An extended stretch of protein chain offers a binder backbone hydrogen bonds but little in the way of a pocket. That was the problem posed by this site on the DUF2087 domain-containing protein from Nocardioidaceae, where a C-terminal strand of glycines, valines and polar residues lay near charged helices and an aromatic patch. A 75-residue minibinder had to satisfy that backbone while also covering the nonpolar side chains around it. All structures and outcomes here were computed, and none has been checked by experiment.

Target sequence: MEDREMLKRFFSPEGRLLQMPTRHLKRRAVLDHVAQRFEPGLTYAESEVDAVLKGIHDDHAALRRYLVDEGFLTREDNVYWRSGGTVEV

Starting binder: QRLRVHYPLFHPNMSERERRRIKRRYDAMIDDFMAAGGGDEEAAQALRDAVAREAPPEEILEALERFLRAFLRAQ

Predicted starting complex, target first:
Amino acid sequence: MEDREMLKRFFSPEGRLLQMPTRHLKRRAVLDHVAQRFEPGLTYAESEVDAVLKGIHDDHAALRRYLVDEGFLTREDNVYWRSGGTVEV
Amino acid sequence: QRLRVHYPLFHPNMSERERRRIKRRYDAMIDDFMAAGGGDEEAAQALRDAVAREAPPEEILEALERFLRAFLRAQ
């Protein structure tokens, strides 16, 4: 539940990312939240990923790059899939 | 009293090399928790088995959660 309260600072009520965190731990929590929009086991064209991310952040290309770099999505031959998650217990 | 762990997922498009890397990553993670003295051997084996089978994401997540909760209880 700490993540839910921390996430409130970075997302609008409509679900748009207001500000990307500069600290790594907070940034990974934001990225994990965004990654939930992608179903494990499916593949997505880059345009499909961009359509989702444009609804979340103005700089969707940066957000997409973060998702790949931090291990939440994998890109191969312009096809994307969800390749990571975060569990809290 | 909280634990947050990033975990990789298998995907049908992955190469055999990437699948082996994921399995090694889970084994290393399990070994690290067990070495810290808090893990449950039965839960560890269940997680290893699910990963070895490349089980569906939700099955691996359930095994991972059980393993991590057992670690926390031992703290």
């Amino acid at each position: 539940m700490e993540d839910r309260e921390m996430l409130k600072r970075f997302f609008s009520p409509e679900g748009r990312l207001l500000q990307m965190p500069t600290r790594h731990l907070k940034r990974r929590a934001v990225l994990d939240h965004v990654a939930q929009r992608f179903e494990p086991g499916l593949t997505y064209a880059e345009s499909e990923v961009d359509a989702v991310l444009k609804g979340i952040h103005d700089d969707h290309a940066a957000l997409r790059r973060y998702l790949v770099d931090e291990g939440f999505l994998t890109r191969e031959d312009n096809v994307y899939w969800r390749s990571g998650g975060t569990v809290e217990v | 009293q909280r634990l947050r762990v990033h975990y990789p997922l298998f995907h049908p498009n992955m190469s055999e090399r990437e699948r082996r890397r994921i399995k090694r990553r889970y084994d290393a993670m399990i070994d690290d928790f067990m070495a810290a003295g808090g893990g449950d051997e039965e839960a560890a084996q269940a997680l290893r088995d699910a990963v070895a089978r490349e089980a569906p994401p939700e099955e691996i997540l359930e095994a991972l959660e059980r393993f991590l909760r057992a670690f926390l209880r031992a703290q």

The binder's first strand paired with the target's, with Leu3, Val5 and Tyr7 making backbone hydrogen bonds to target Val89, Val87 and Gly85, respectively. The following loop reached target Trp81, and the binder's third helix covered the two target valines. Each variant was compared with the baseline, the best design up to that point, which was initially this one.

The first variant combined L3Y with L68E, and predicted affinity fell sharply. Binder Leu3, in the strand, and Leu68, in the third helix, had both rested against target Val89, and the variant could not be placed reliably on the target. Putting a bulky ring and a carboxylate around one valine probably spoiled its nonpolar surroundings, although the two effects could not be separated.

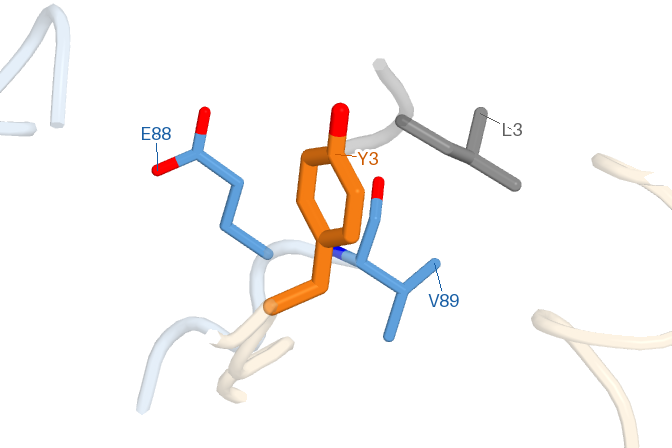
L3Y overlaid on the baseline pose near target Glu88 and Val89, with the old side chain gray, the new one orange and target residues blue. In every panel, a dashed line is a polar contact in that particular model; the description keeps to bonds found in a majority of the models.

P12G with R69K also brought a steep fall in predicted affinity. Binder Pro12, in the loop, had only grazed target Gly41, while Arg69 in the third helix had touched target Val89. No dependable complex emerged. Lysine preserves the charge, whereas glycine frees a backbone that proline restrains, so the loop may have suffered more than its sparse contact would suggest.

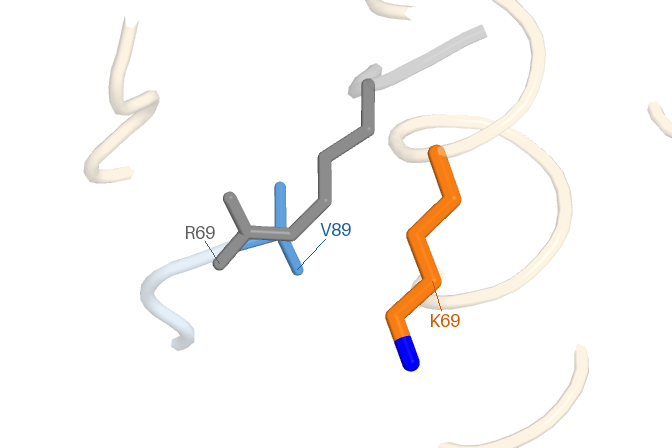
R69K beside target Val89.

Predicted affinity fell with H11Q and E65K. In the binder's loop, His11 had lain against target Gly41 and Trp81 and hydrogen-bonded to the Leu42 backbone; binder Glu65 had covered target Val87 and Val89 from the third helix. The variant's placement was uncertain. Glutamine can hydrogen-bond but has no ring to set against a tryptophan, and lysine reverses the helix residue's charge, so either could have been responsible.

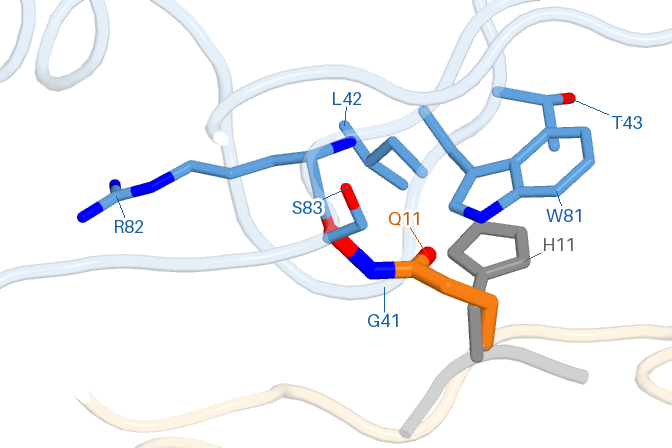
H11Q among target Gly41, Leu42 and Trp81.

L68W alone caused a large drop in predicted affinity. Binder Leu68 had fitted against target Val89, and with tryptophan there the model found no convincing arrangement. Both side chains are hydrophobic, so the likely difficulty was fitting an indole between the helix and the paired strands.

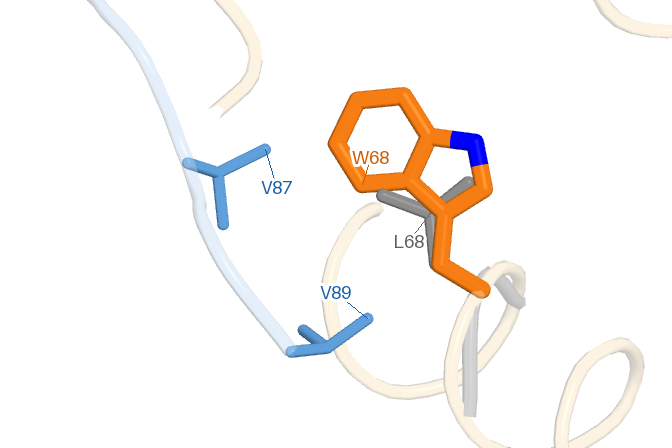
L68W overlaid on the baseline pose near target Val87 and Val89.

With L9N and H11F together, predicted affinity fell a long way. Binder Leu9 had contacted target Pro40, Arg82, Ser83 and Gly84, with a backbone hydrogen bond to Ser83. Asparagine offered less nonpolar surface there, and phenylalanine at binder position 11 kept a ring but gave up histidine's polar nitrogens. Either loss might explain why this loop variant had no well-defined binding mode.

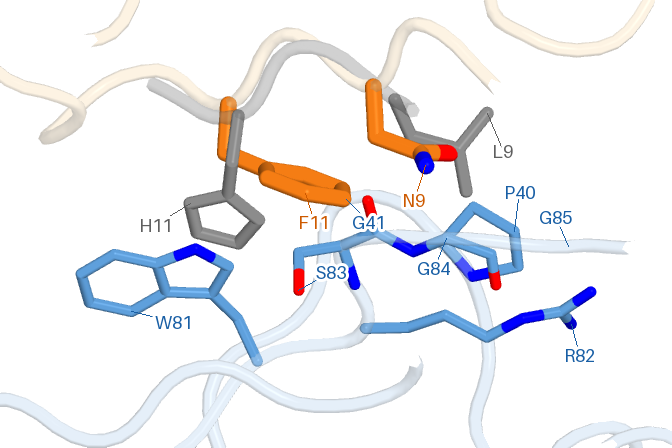
L9N and H11F overlaid on the baseline pose near target Pro40, Gly41, Trp81 and Ser83.

The pairing of Y7F and E65M sent predicted affinity far below the baseline. Binder Tyr7 had stretched along target Gly85, Thr86 and Val87, and Glu65 had touched the target's Val87 and Val89. Both mutations removed polar groups while leaving side chains seemingly able to cover the same surface. The old contacts do not explain why the complex could no longer be modelled with confidence.

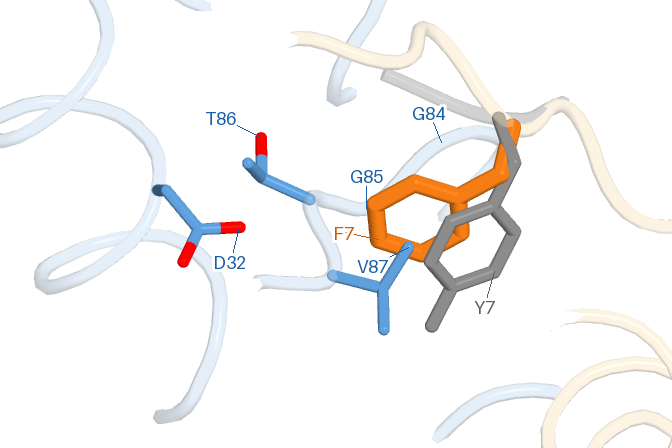
Y7F overlaid on the baseline pose near target Asp32, Gly85, Thr86 and Val87.

R69K with L72S left predicted affinity about level, and the baseline was kept. Both new side chains in the binder's third helix still reached target Val89, suggesting that the end of this helix made few chemical demands. Since lysine was tolerated here, P12G became the likelier cause of the earlier fall that involved R69K.

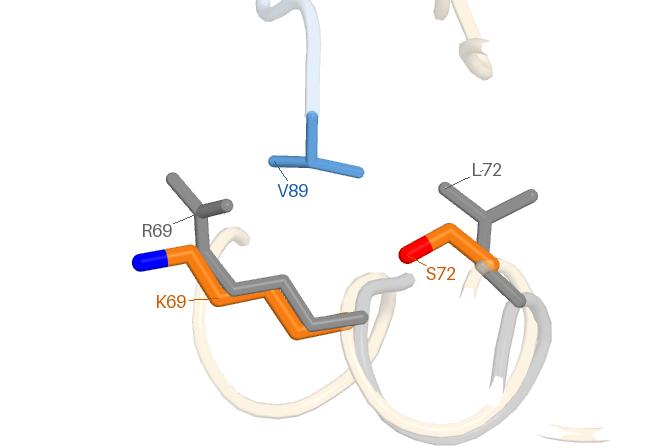
R69K and L72S around target Val89.

L3F and L9Q together lowered predicted affinity greatly. The binder's Leu3 had lain on target Val89 and its Leu9 between target Pro40 and Gly84, but no trustworthy new contacts could be read. An aromatic at position 3 and an amide at position 9 had now each appeared twice in weaker variants, always with another mutation, which made them suspects without establishing the cause.

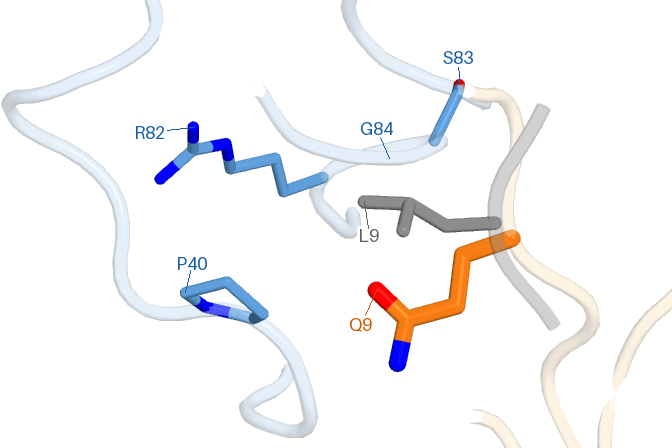
L9Q near target Pro40, Arg82, Ser83 and Gly84.

The combination of R2S and E18Q raised predicted affinity and became the baseline. Near the binder's N-terminus, Arg2 had formed a salt bridge with target Glu2 and touched Glu88; serine instead hydrogen-bonded to Glu88. In the first helix, binder Glu18 had made no lasting contact, but glutamine hydrogen-bonded to target Glu76. Binder Met14 also reached target Trp81, while Leu3 lost its side-chain contact with target Val89. Replacing an acid with a hydrogen-bond donor near Glu76 is a plausible source of the gain, though neither mutation was made alone.

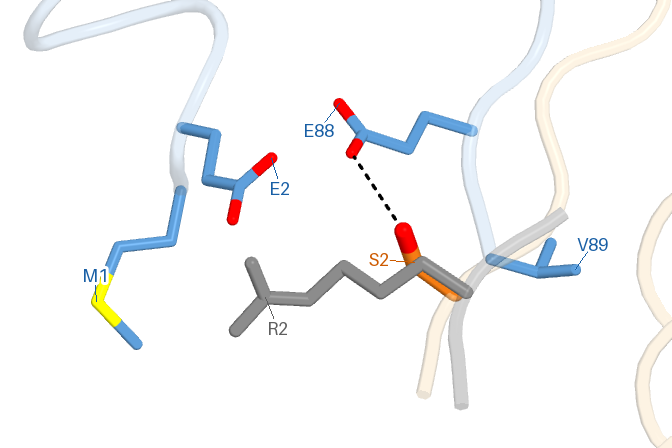
R2S near target Met1, Glu2, Glu88 and Val89.

Predicted affinity hardly moved with P8M and L72F, which were not adopted. Binder Met8, at the strand's end, brushed target Ser83 and Gly84 as lightly as proline had, and the new phenylalanine made less contact with target Val89 than leucine. Elsewhere, binder Arg4 gained a salt bridge to target Glu88 and Leu3 returned to Val89, but binder Leu9, Leu61 and Glu65 lost contact with target Gly84, Val87 and Val89, respectively. These shifts apparently cancelled.

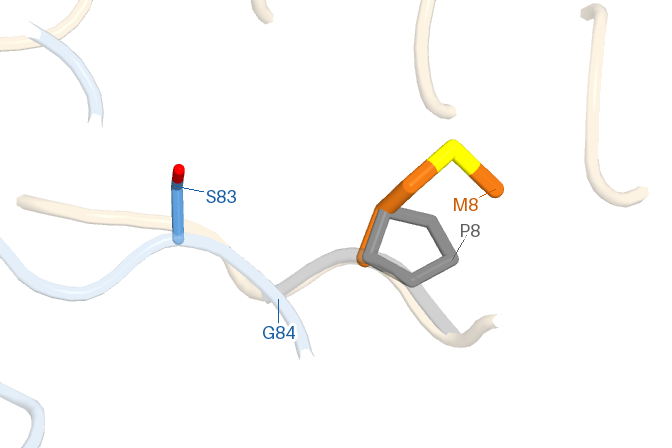
P8M beside target Ser83 and Gly84.

V5Y with H11R produced a severe fall in predicted affinity. Binder Val5 had paired through its backbone with target Val87, and His11 had sat between target Gly41 and Trp81. The variant did not settle into a credible position. Tyrosine may have crowded the strand, or the long, charged arginine may have been unable to reproduce histidine's compact fit.

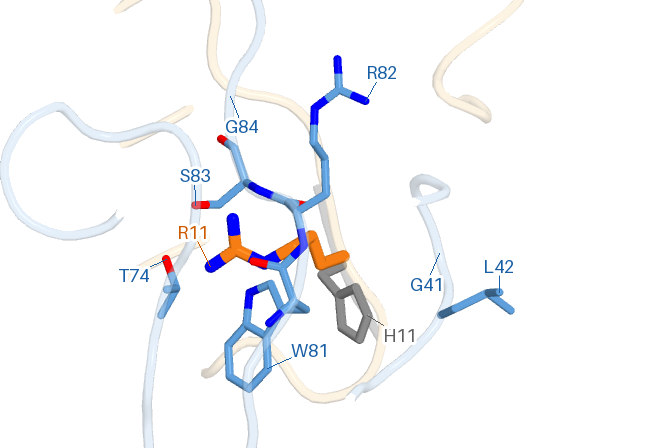
H11R overlaid on the baseline pose near target Gly41, Leu42, Trp81 and Arg82.

On its own, L9I raised predicted affinity, and it was carried forward. Binder Ile9 retained leucine's contacts with target Arg82, Ser83 and Gly84 and the backbone hydrogen bond to Ser83, while giving up Pro40. The contacts therefore do not explain the gain. Isoleucine stays nonpolar, unlike the amides tried here, and its branch next to the backbone may favor an extended shape just beyond the strand.

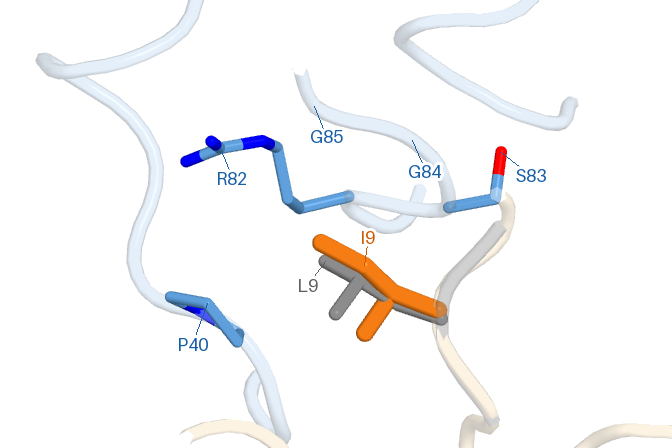
L9I near target Pro40, Arg82, Ser83 and Gly84.

A large fall in predicted affinity followed H11D and E65K. Aspartate removed the binder ring that had met target Trp81 and would be a poor hydrogen-bond donor to the Leu42 backbone, while lysine again replaced the binder glutamate over the target valines. No reliable geometry was obtained. The fall exceeded that for H11Q with E65K, hinting that aspartate was less suitable than glutamine, although the baselines differed.

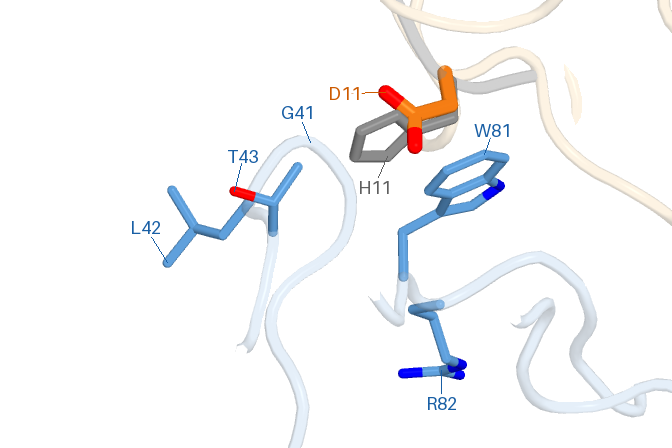
H11D overlaid on the baseline pose near target Gly41, Leu42 and Trp81.

E65Q made no appreciable difference to predicted affinity and was set aside. Binder Gln65 touched target Val87 and Val89 just as glutamate had. The negative charge thus seemed dispensable when the side chain's shape was preserved, which did not settle whether lysine or methionine would be tolerated.

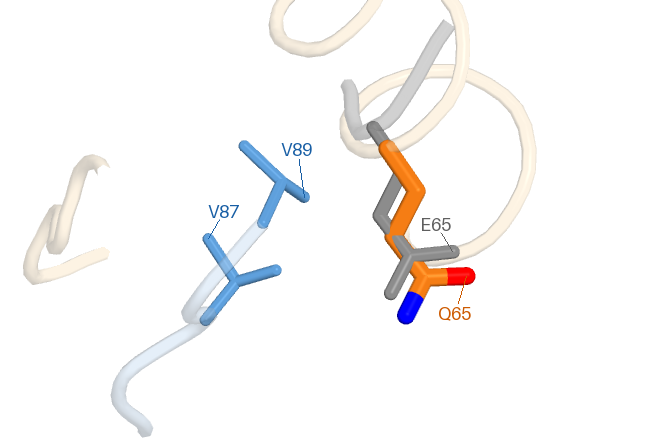
E65Q against target Val87 and Val89.

H6M with L72E held predicted affinity steady, leaving the baseline in place. In the baseline strand, binder His6 touched target Arg28, Gly71 and Phe72 and hydrogen-bonded to the Gly71 backbone. Methionine lost that bond but extended to target Gly84, perhaps a fair exchange, and the new glutamate still reached target Val89. Binder Leu3 regained target Val89 as Glu65 lost it, and binder Arg4 met target Leu25 and Ala29.

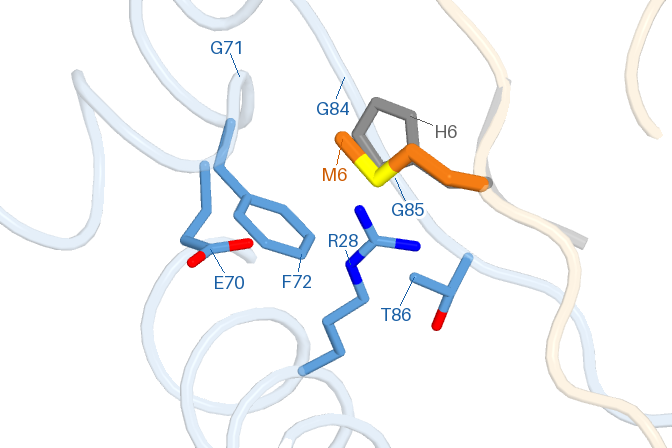
H6M among target Arg28, Gly71, Phe72 and Gly84.

Predicted affinity rose with S2R and H6Y, and both entered the baseline. Binder Ser2 had by then been only skimming target Glu88 and Val89, whereas the restored arginine formed salt bridges with target Glu2 and Glu88. Binder Tyr6 kept histidine's contacts, including the hydrogen bond to the target Gly71 backbone, and added Gly84, combining methionine's reach with a polar group. Binder Leu3 recovered target Val89, while Arg4 touched target Ala29 and hydrogen-bonded to Thr86. Either mutation could have supplied the gain.

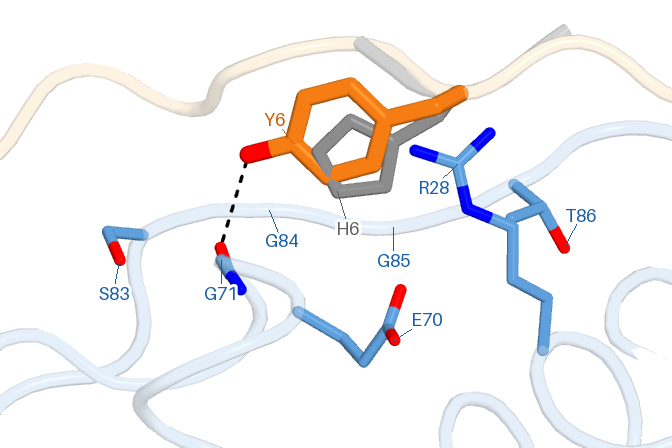
H6Y near target Arg28, Gly71 and Gly84.

After V5I, predicted affinity was essentially unchanged, so valine stayed. Binder Ile5 preserved the backbone hydrogen bond to target Val87, as might be expected of another branched, strand-favoring residue. A close approach between the like charges of binder Arg25 and target Arg28 disappeared, without evident benefit.

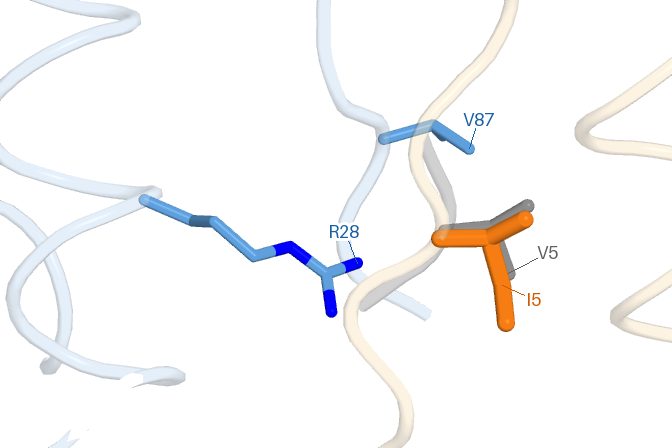
V5I near target Arg28 and Val87.

V5K, in contrast, cut predicted affinity drastically. Binder Val5 had sat in the middle of the strand pairing, opposite target Val87, and with lysine there the pose became unreliable. Lysine favors strands less than valine or isoleucine and may have brought a positive charge close to target Arg28. Along with the tyrosine variant, this suggested a need for a compact, branched, nonpolar residue.

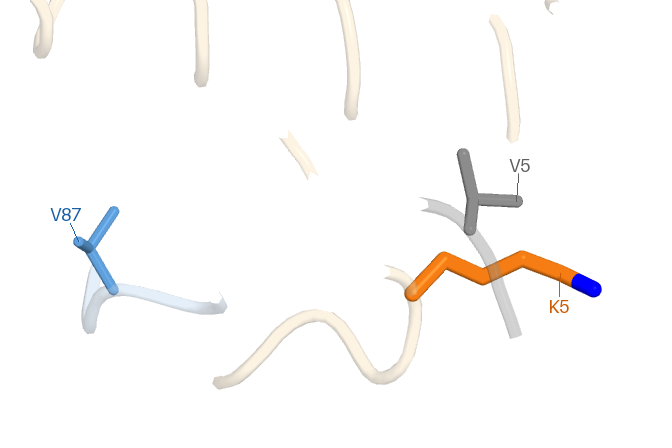
V5K beside target Val87.

The best design overall was the baseline established by S2R and H6Y. With Arg2 restored, it differed from the start by H6Y, L9I and E18Q. Its predicted affinity was far higher, and its interface was modelled with confidence.

Final binder: QRLRVYYPIFHPNMSERQRRRIKRRYDAMIDDFMAAGGGDEEAAQALRDAVAREAPPEEILEALERFLRAFLRAQ

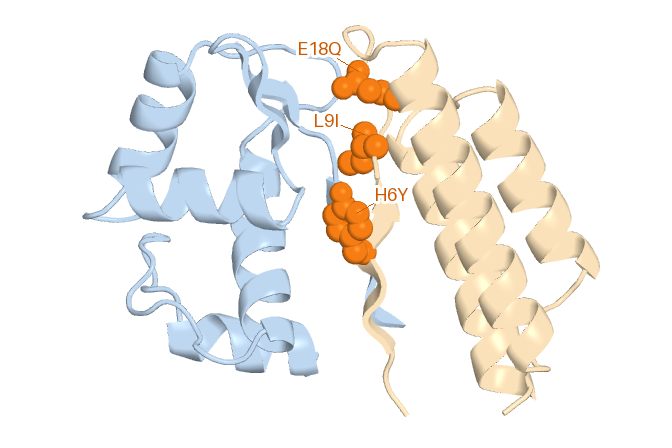
The final complex, with the target pale blue, the binder pale orange and the side chains that differ from the start shown as orange spheres.

For this target, the predictions favor a binder strand paired with target Gly85, Val87 and Val89, carrying leucine at position 3, valine or isoleucine at 5 and tyrosine at 7. Around it, the preferred design used Arg2 and Arg4 to meet the target's Glu2, Asp3 and Glu88, Tyr6 to span target Arg28, Gly71, Phe72 and Gly84, and Gln18 to reach target Glu76. In the binder's loop, the predictions favor isoleucine at 9 and support keeping His11 against target Trp81, with Pro12 beside it. Over the target valines they favor a leucine-sized hydrophobe at binder position 68, whereas 65 accepted glutamine, 69 accepted lysine and 72 took small, aromatic or acidic residues.

The clearest things to avoid, each computed to weaken binding on its own, are lysine at binder position 5 and tryptophan at 68. Aromatics at 3, amides at 9, replacements for His11 and glycine at 12 also look unfavorable, although that evidence came only from paired mutations.